# Shaping a nanobody against a Streptomyces barstar-domain protein

The target is a barstar (barnase inhibitor) domain-containing protein from Streptomyces.

Target sequence: MRNLLNVVITGAASLGPGPRPCPGQREETMTSHREHGEDVGIPLAPGVHRWLPGATEAGAEAALRRAASEGRRATALDLTAVVDKETFLAECARALDLPGWFGGTWDSLYDCLIDLSWWGTPRGYLIVARGWHALERNAPGLTGTPAGIAEDATAHWLSRATPMTVLLG

Starting nanobody, numbered sequentially along the chain: QVQLQESGGGLVQAGGSLRLSCAASGSISSVRLMTWYRQAPGKQREWVATMSSKGVSAYASSVEGRFTLSRDNAKNTVYLQMNSLKPEDTAVYYCNLYLQGQEYWGQGTQVTVSS

Folding the sequences together gives this model.
Amino acid sequence: MRNLLNVVITGAASLGPGPRPCPGQREETMTSHREHGEDVGIPLAPGVHRWLPGATEAGAEAALRRAASEGRRATALDLTAVVDKETFLAECARALDLPGWFGGTWDSLYDCLIDLSWWGTPRGYLIVARGWHALERNAPGLTGTPAGIAEDATAHWLSRATPMTVLLG
Amino acid sequence: QVQLQESGGGLVQAGGSLRLSCAASGSISSVRLMTWYRQAPGKQREWVATMSSKGVSAYASSVEGRFTLSRDNAKNTVYLQMNSLKPEDTAVYYCNLYLQGQEYWGQGTQVTVSS
């Protein structure tokens, strides 16, 4: 029985605190840090991660399909039409199958992301946010709050032996 | 801006131990997750371990029981204690964190485990 992330939380590994769950080239150009010129795989580590330098849309799609085939719940947010908070939350509601009690607020999004019981008990979660970098450029005040929500949600799931990965593309 | 610097790599015989450090140039108290990756020559980068700001850790199955994370927020440093090292642990080890919309990587530290 293997986790979709190949995470040590195989079943419940890493249950102990402490002892016991990636890619990339940044906007190149720059800093002295390593470039990763190939798609070395979508980082399936718990947490929020940007697509690696060299990562491709095809690679993201393959990761979604592989995660699903391995018992993870995998989905993509399409942020290309998002222009404000309302349209961001509407896309989250669609992609995450948010329940009728979703209140259409950032706080309600967080509550949904740490619940996900309508998806049963998968071995983990993979959420790919397509169009994230463009959204950061086009609406620079919009992405900070949902990034923080994703960080908090992924940390929540780390403690529950059900890893969540959010990839920002 | 945060800069990350890994250290503590080196050559060690199988069965030995090393402790890697990832030192940050600024406060990491608001960082929710810090992650170690590794990459062997000719292979894809692979996840090793992740630690939350509250001290909860997750490990890849290949290292569980042998590797342990810890952090010292006063020194802005995360540690990876690696015990019972095997030749397949040979790789460059990178630390990574996401803070305030930006992802930061260190330059890496080489770990070589000889049989």
């Amino acid at each position: 029985m293997r986790n979709l992330l190949n995470v040590v939380i195989t079943g419940a590994a890493s249950l102990g605190p402490g002892p016991r769950p990636c890619p990339g080239q940044r906007e190149e150009t720059m800093t002295s840090h390593r470039e990763h010129g190939e798609d070395v795989g979508i980082p399936l580590a718990p947490g929020v991660h940007r697509w690696l330098p060299g990562a491709t849309e095809a690679g993201a799609e393959a990761a979604l399909r592989r995660a699903a085939s391995e018992g993870r719940r995998a989905t993509a947010l399409d942020l290309t039409a998002v222009v404000d908070k309302e349209t961001f939350l509407a896309e989250c509601a669609r992609a995450l199958d948010l329940p009728g009690w979703f209140g259409g607020t950032w706080d309600s999004l967080y509550d949904c992301l740490i619940d996900l019981s309508w998806w049963g008990t998968p071995r983990g979660y993979l959420i790919v946010a397509r169009g994230w970098h463009a959204l950061e450029r086009n609406a620079p005040g919009l992405t900070g709050t949902p990034a923080g929500i994703a960080e908090d949600a992924t940390a929540h799931w780390l403690s529950r032996a059900t890893p969540m990965t959010v990839l920002l593309g | 801006q945060v800069q990350l610097q890994e250290s503590g790599g080196g050559l060690v015989q199988a069965g030995g131990s090393l402790r890697l450090s990832c030192a940050a140039s600024g406060s990491i108290s608001s960082v929710r997750l810090m992650t170690w990756y590794r990459q062997a020559p000719g292979k894809q980068r692979e996840w090793v371990a992740t630690m939350s700001s509250k001290g909860v850790s997750a490990y890849a199955s290949s290292v569980e029981g042998r590797f342990t994370l810890s952090r010292d927020n006063a020194k802005n440093t995360v540690y990876l204690q690696m015990n019972s090292l095997k030749p397949e642990d040979t790789a460059v080890y990178y630390c990574n964190l996401y803070l305030q919309g930006q992802e930061y990587w260190g330059q890496g530290t080489q770990v070589t485990v000889s049989s």

All structures and binding effects described here are computed predictions, not measurements.

## CDR2 and the neighbouring loops

The first variant combines S57W and Y59R in CDR2 with Q102L in CDR3. Binder S57 has no lasting contact, while Y59 grazes target I9 and Q102 grazes target R50. For this binder, the combination is predicted to hinder binding. W57 reaches target G16 and P17, and R59 rests against I9, but the nanobody shifts and its E103 loses a hydrogen bond to target H49, which may outweigh those gains.

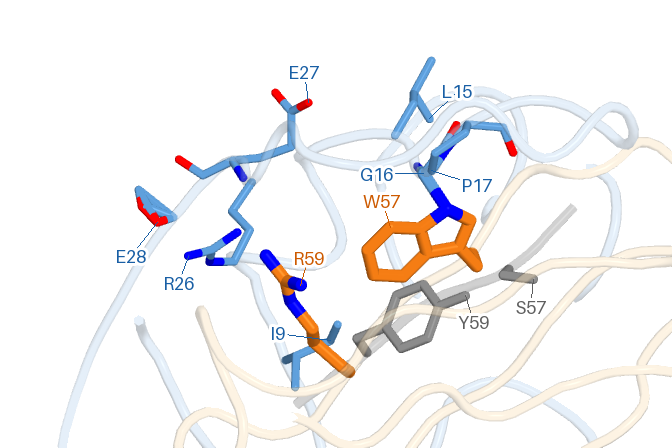
Y59R and S57W near target I9, G16 and P17, with old side chains gray, new ones orange and target residues blue. Each close-up shows one of several predicted models, with close polar atoms joined by dashes; the text counts only contacts that most of the models share.

T50A and E103L come next. Binder T50 brushes target P46 and L158, and E103 hydrogen-bonds to target H49 and the backbone of R50. Here is what the pair does: it sharply lowers predicted affinity. No reliable complex emerges. Leucine cannot make glutamate's side-chain hydrogen bonds, although T50A may share the blame.

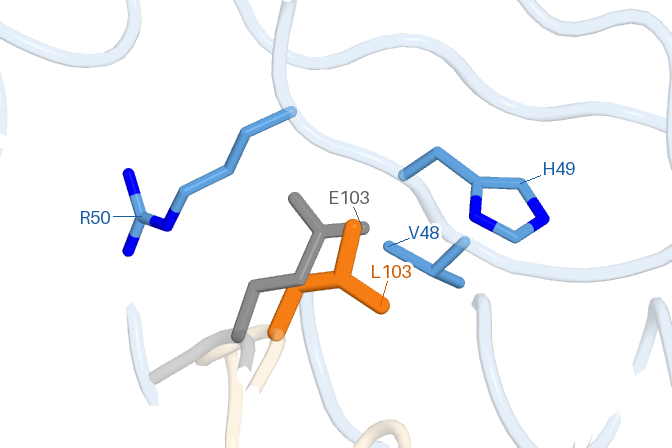
E103L, overlaid on the earlier pose, beside target V48, H49 and R50.

Another variant pairs R32K in CDR1 with A58L. Binder R32 forms a salt bridge with target D152 and lies against E151, while A58 touches target I9 and L158. If both mutations are introduced, the target is expected to find the nanobody a tighter partner. K32 keeps the salt bridge, and L58 nestles among target L5, L158, A161 and P163. Fuller burial of this nonpolar patch is a plausible reason, though neither mutation is tested alone. Both are carried forward.

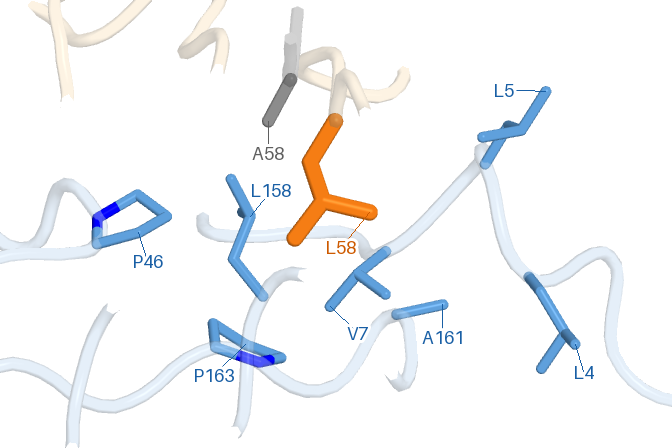
A58L among target L5, L158, A161 and P163.

## Around target R50 and L158

N96E and G101A both alter CDR3, where N96 lightly touches target H49 and G101 makes a backbone hydrogen bond to target R50. Predicted affinity goes down relative to the best design so far. E96 stays marginal, and A101 only skims R50 and E151. Losing the backbone bond may matter, but the two mutations cannot be separated.

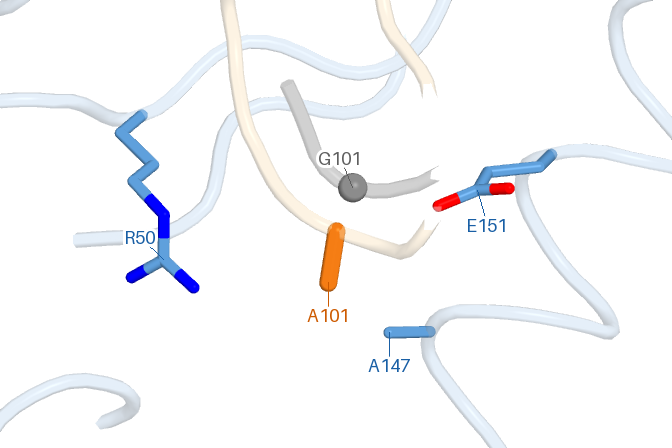
G101A near target R50, A147 and E151.

S52G, L58N and G101R change a serine that grazes target L158, the leucine in the nonpolar patch and the glycine bonded to target R50. Modelled engagement of the target wanes severely, leaving no dependable pose. Plausibly, asparagine is too polar for the patch and the new arginine repels R50.

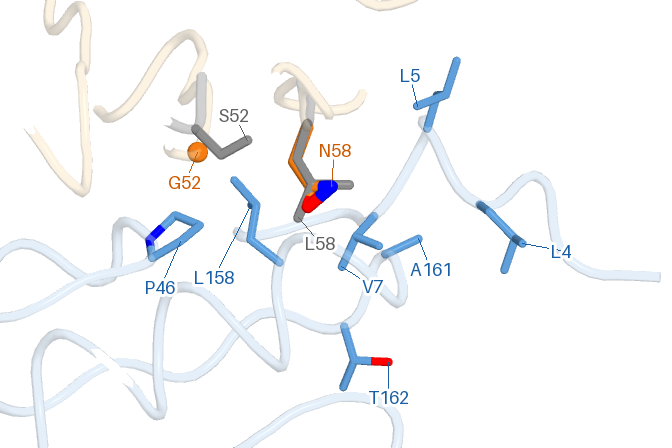
L58N and S52G, overlaid on the earlier pose, near target L5, L158 and A161.

L33S alone replaces a CDR1 leucine that lies against target P46 and the helix residues T154, A155 and L158. The variant behaves as a compromised binder in the prediction. S33 holds no lasting contact, and the nanobody shifts, breaking the bond from its E103 to the target R50 backbone. Serine is probably too small and polar to fill the space between loop and helix.

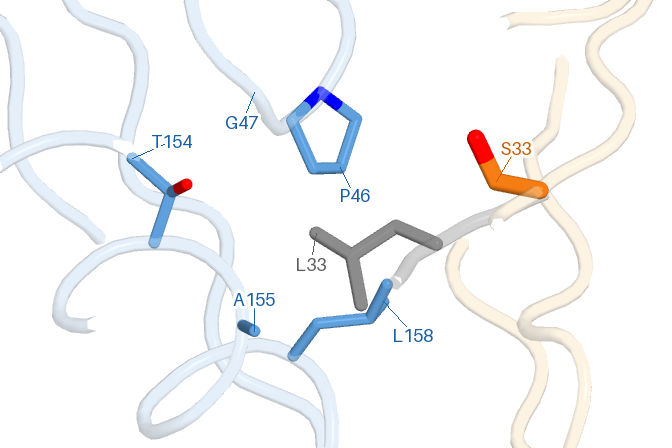
L33S beside target P46, T154, A155 and L158.

## The base of CDR3 and the adjoining CDR2

S57D changes a binder residue without steady contacts, and the accompanying Y98V removes a ring lying against target V48, E151 and L168. For this binder, the pair is predicted to hinder binding greatly. D57 stays out of contact, while V98 retains V48 and E151 but no longer reaches L168. The shorter side chain likely underfills this site, though the added charge could also contribute.

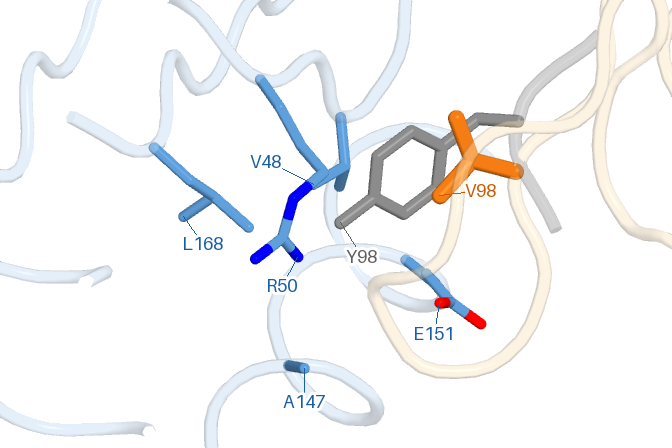
Y98V among target V48, E151 and L168.

N96T, on its own, replaces the asparagine that brushes target H49. Its computed effect is to lower affinity. T96 makes no steady contact, and binder L33 slips away from target T154 and A155. So marginal a contact hardly explains the result; N96 may instead help shape CDR3.

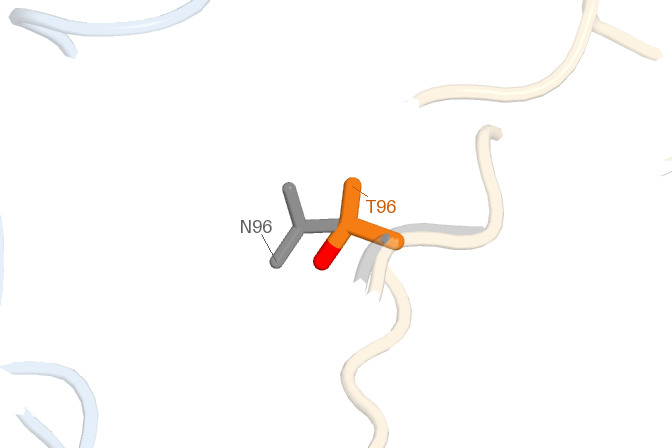
N96T, with the old binder overlaid on the new pose and no target residue close enough to draw.

S52L and N96Q enlarge binder residues that only graze target L158 and H49, respectively. With both engineered in, the target is expected to find the nanobody a far looser partner. The modelling yields no convincing complex. Crowding is possible, but the light original contacts do not establish a cause.

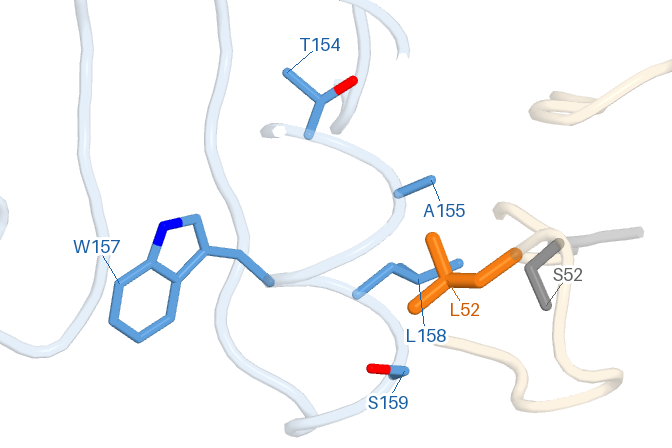
S52L, overlaid on the earlier pose, near target A155, L158 and S159.

T50S and Y98N trim the threonine that now rests on target P46 and L158, and the ring spanning target V48, E151 and L168. Predicted affinity falls steeply. S50 keeps only P46, N98 merely skims V48, and binder G101 loses its bond to target R50. Both mutations remove nonpolar surface, which probably loosens the fit.

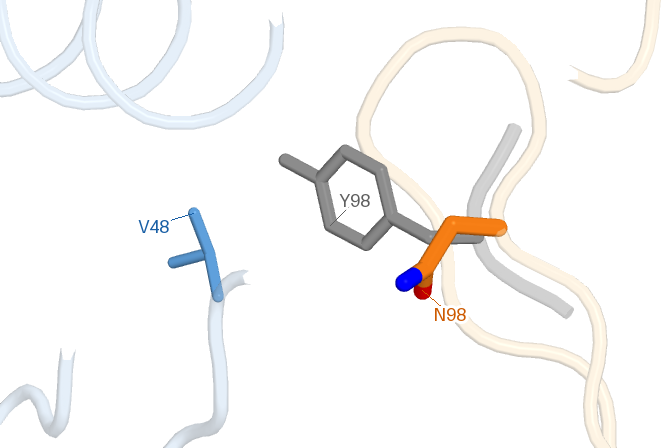
Y98N near target V48, with the old binder overlaid on the new pose.

## The target helix and the P46 loop

L33V, V56L and Y59M are tried together. Binder L33 spans target P46 and the helix, V56 touches target S159, and Y59 now has no steady partner. Computed engagement wanes greatly. L56 still meets S159 and M59 stays out of contact, but V33 retains only target A155. Alongside L33S, this suggests that position 33 needs reach as well as hydrophobicity.

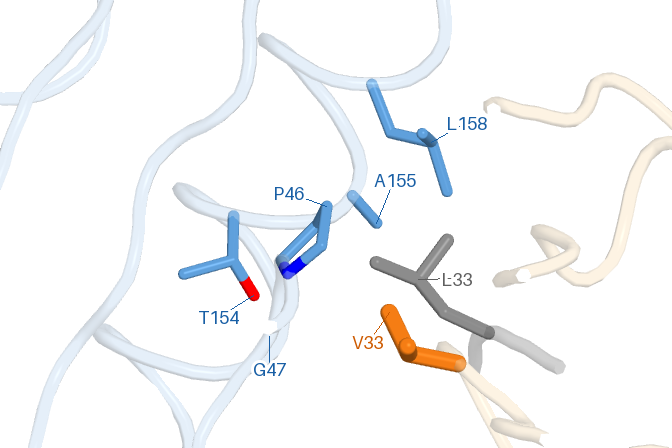
L33V beside target P46, T154, A155 and L158.

T50W and L58N alter binder residues that both touch target L158, with T50 also against P46 and L58 in the nonpolar patch. The variant is modelled as a severely compromised binder, with no trustworthy pose. Tryptophan may be too bulky here, and asparagine again offers the patch a polar group; either could be responsible.

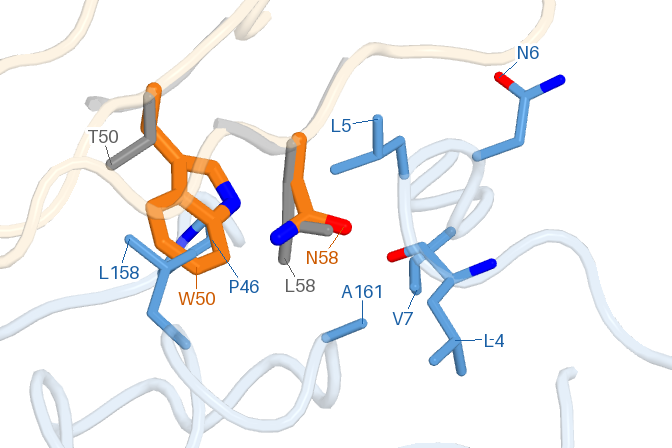
L58N and T50W, overlaid on the earlier pose, near target L5, P46 and L158.

## CDR3 along the target strand

E103Q removes the charge from the binder glutamate that hydrogen-bonds to target H49 and the R50 backbone. For this binder, the mutation is predicted to help binding. Q103 keeps the backbone bond, and as the pose adjusts, framework Y37 takes over hydrogen bonding to H49. A neutral amide may be cheaper to bury than a carboxylate while still satisfying the backbone. E103Q joins the best design so far.

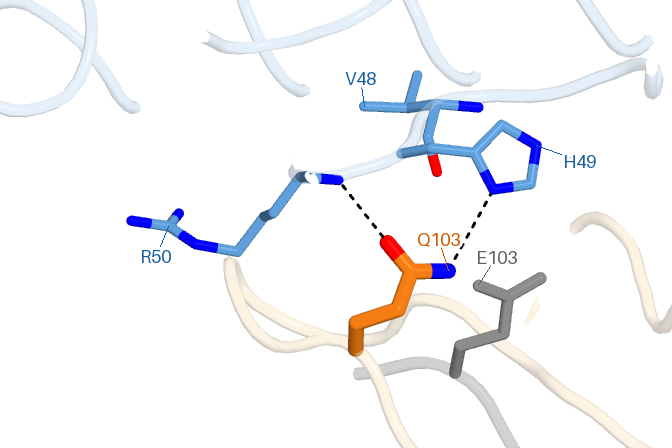
E103Q beside target V48, H49 and R50.

K54L, V56N and Y98F follow. Binder K54 has no lasting contact, V56 now touches target L158, and Y98 lies against target V48, E151 and L168. Together they leave predicted affinity about unchanged. L54 stays out of contact, N56 meets both L158 and S159, and F98 keeps the tyrosine's partners while adding target A147. The hydroxyl therefore appears dispensable. The set is not carried forward.

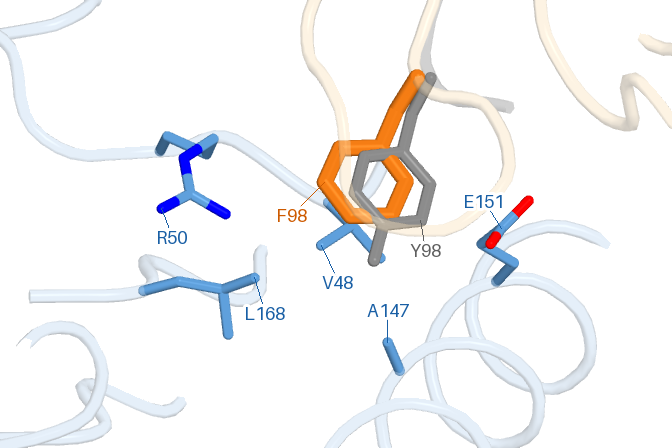
Y98F among target V48, A147, E151 and L168, with the old binder overlaid on the new pose.

V56N and Y98F, replacing the same valine and tyrosine, are also combined with G101L, at the glycine whose backbone bonds to target R50. With this trio, the target is expected to find the nanobody a tighter partner. N56 again meets L158 and S159, and F98 holds V48, E151 and L168. L101 preserves the backbone bond and adds contact with target G144. Comparison with the preceding variant points to that extra packing, although K54L is also absent here. All three mutations are kept.

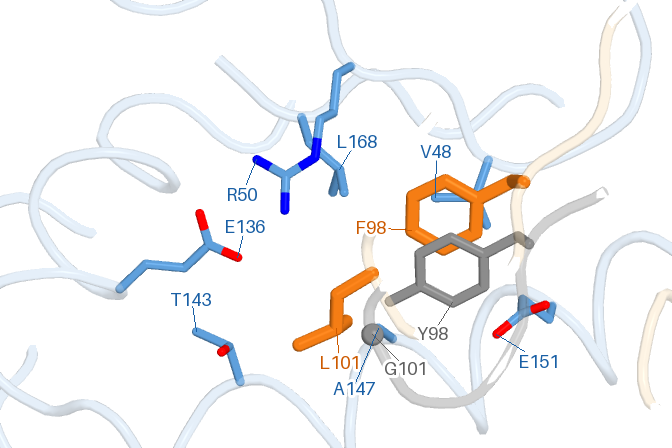
Y98F and G101L near target V48, R50, A147, E151 and L168.

## The interface as a whole

The best design overall carries R32K, V56N, A58L, Y98F, G101L and E103Q, and is predicted to bind far better than the starting nanobody.

Final sequence: QVQLQESGGGLVQAGGSLRLSCAASGSISSVKLMTWYRQAPGKQREWVATMSSKGNSLYASSVEGRFTLSRDNAKNTVYLQMNSLKPEDTAVYYCNLFLQLQQYWGQGTQVTVSS

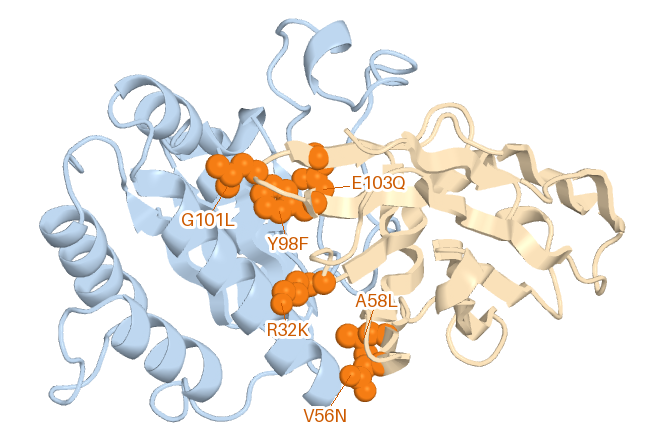
The whole final complex, with the target pale blue, the binder pale orange and side chains that differ from the start as orange spheres.

The predictions favor a binder that covers both the target's P46–R50 stretch and its E151–S159 helix with well-sized nonpolar side chains. That means leucine at binder position 33 between P46 and the helix, leucine at 58 against L158, A161 and P163, and an aromatic ring at 98 reaching V48 and L168. Leucine at 101 appears useful against target G144, while framework Y37 and W47 cover target A45 and its neighbours.

The favored polar partners are a positive residue at 32 for target D152, Y37 for target H49, and glutamine at 103 together with the backbone of 101 for target R50.

The predictions argue against shortening 33 or 98, making 58 polar, and replacing T50, S52 or N96, although only the cases at 33 and 96 rest on single mutations. New contacts at the margins seem a poor trade for disturbing this core.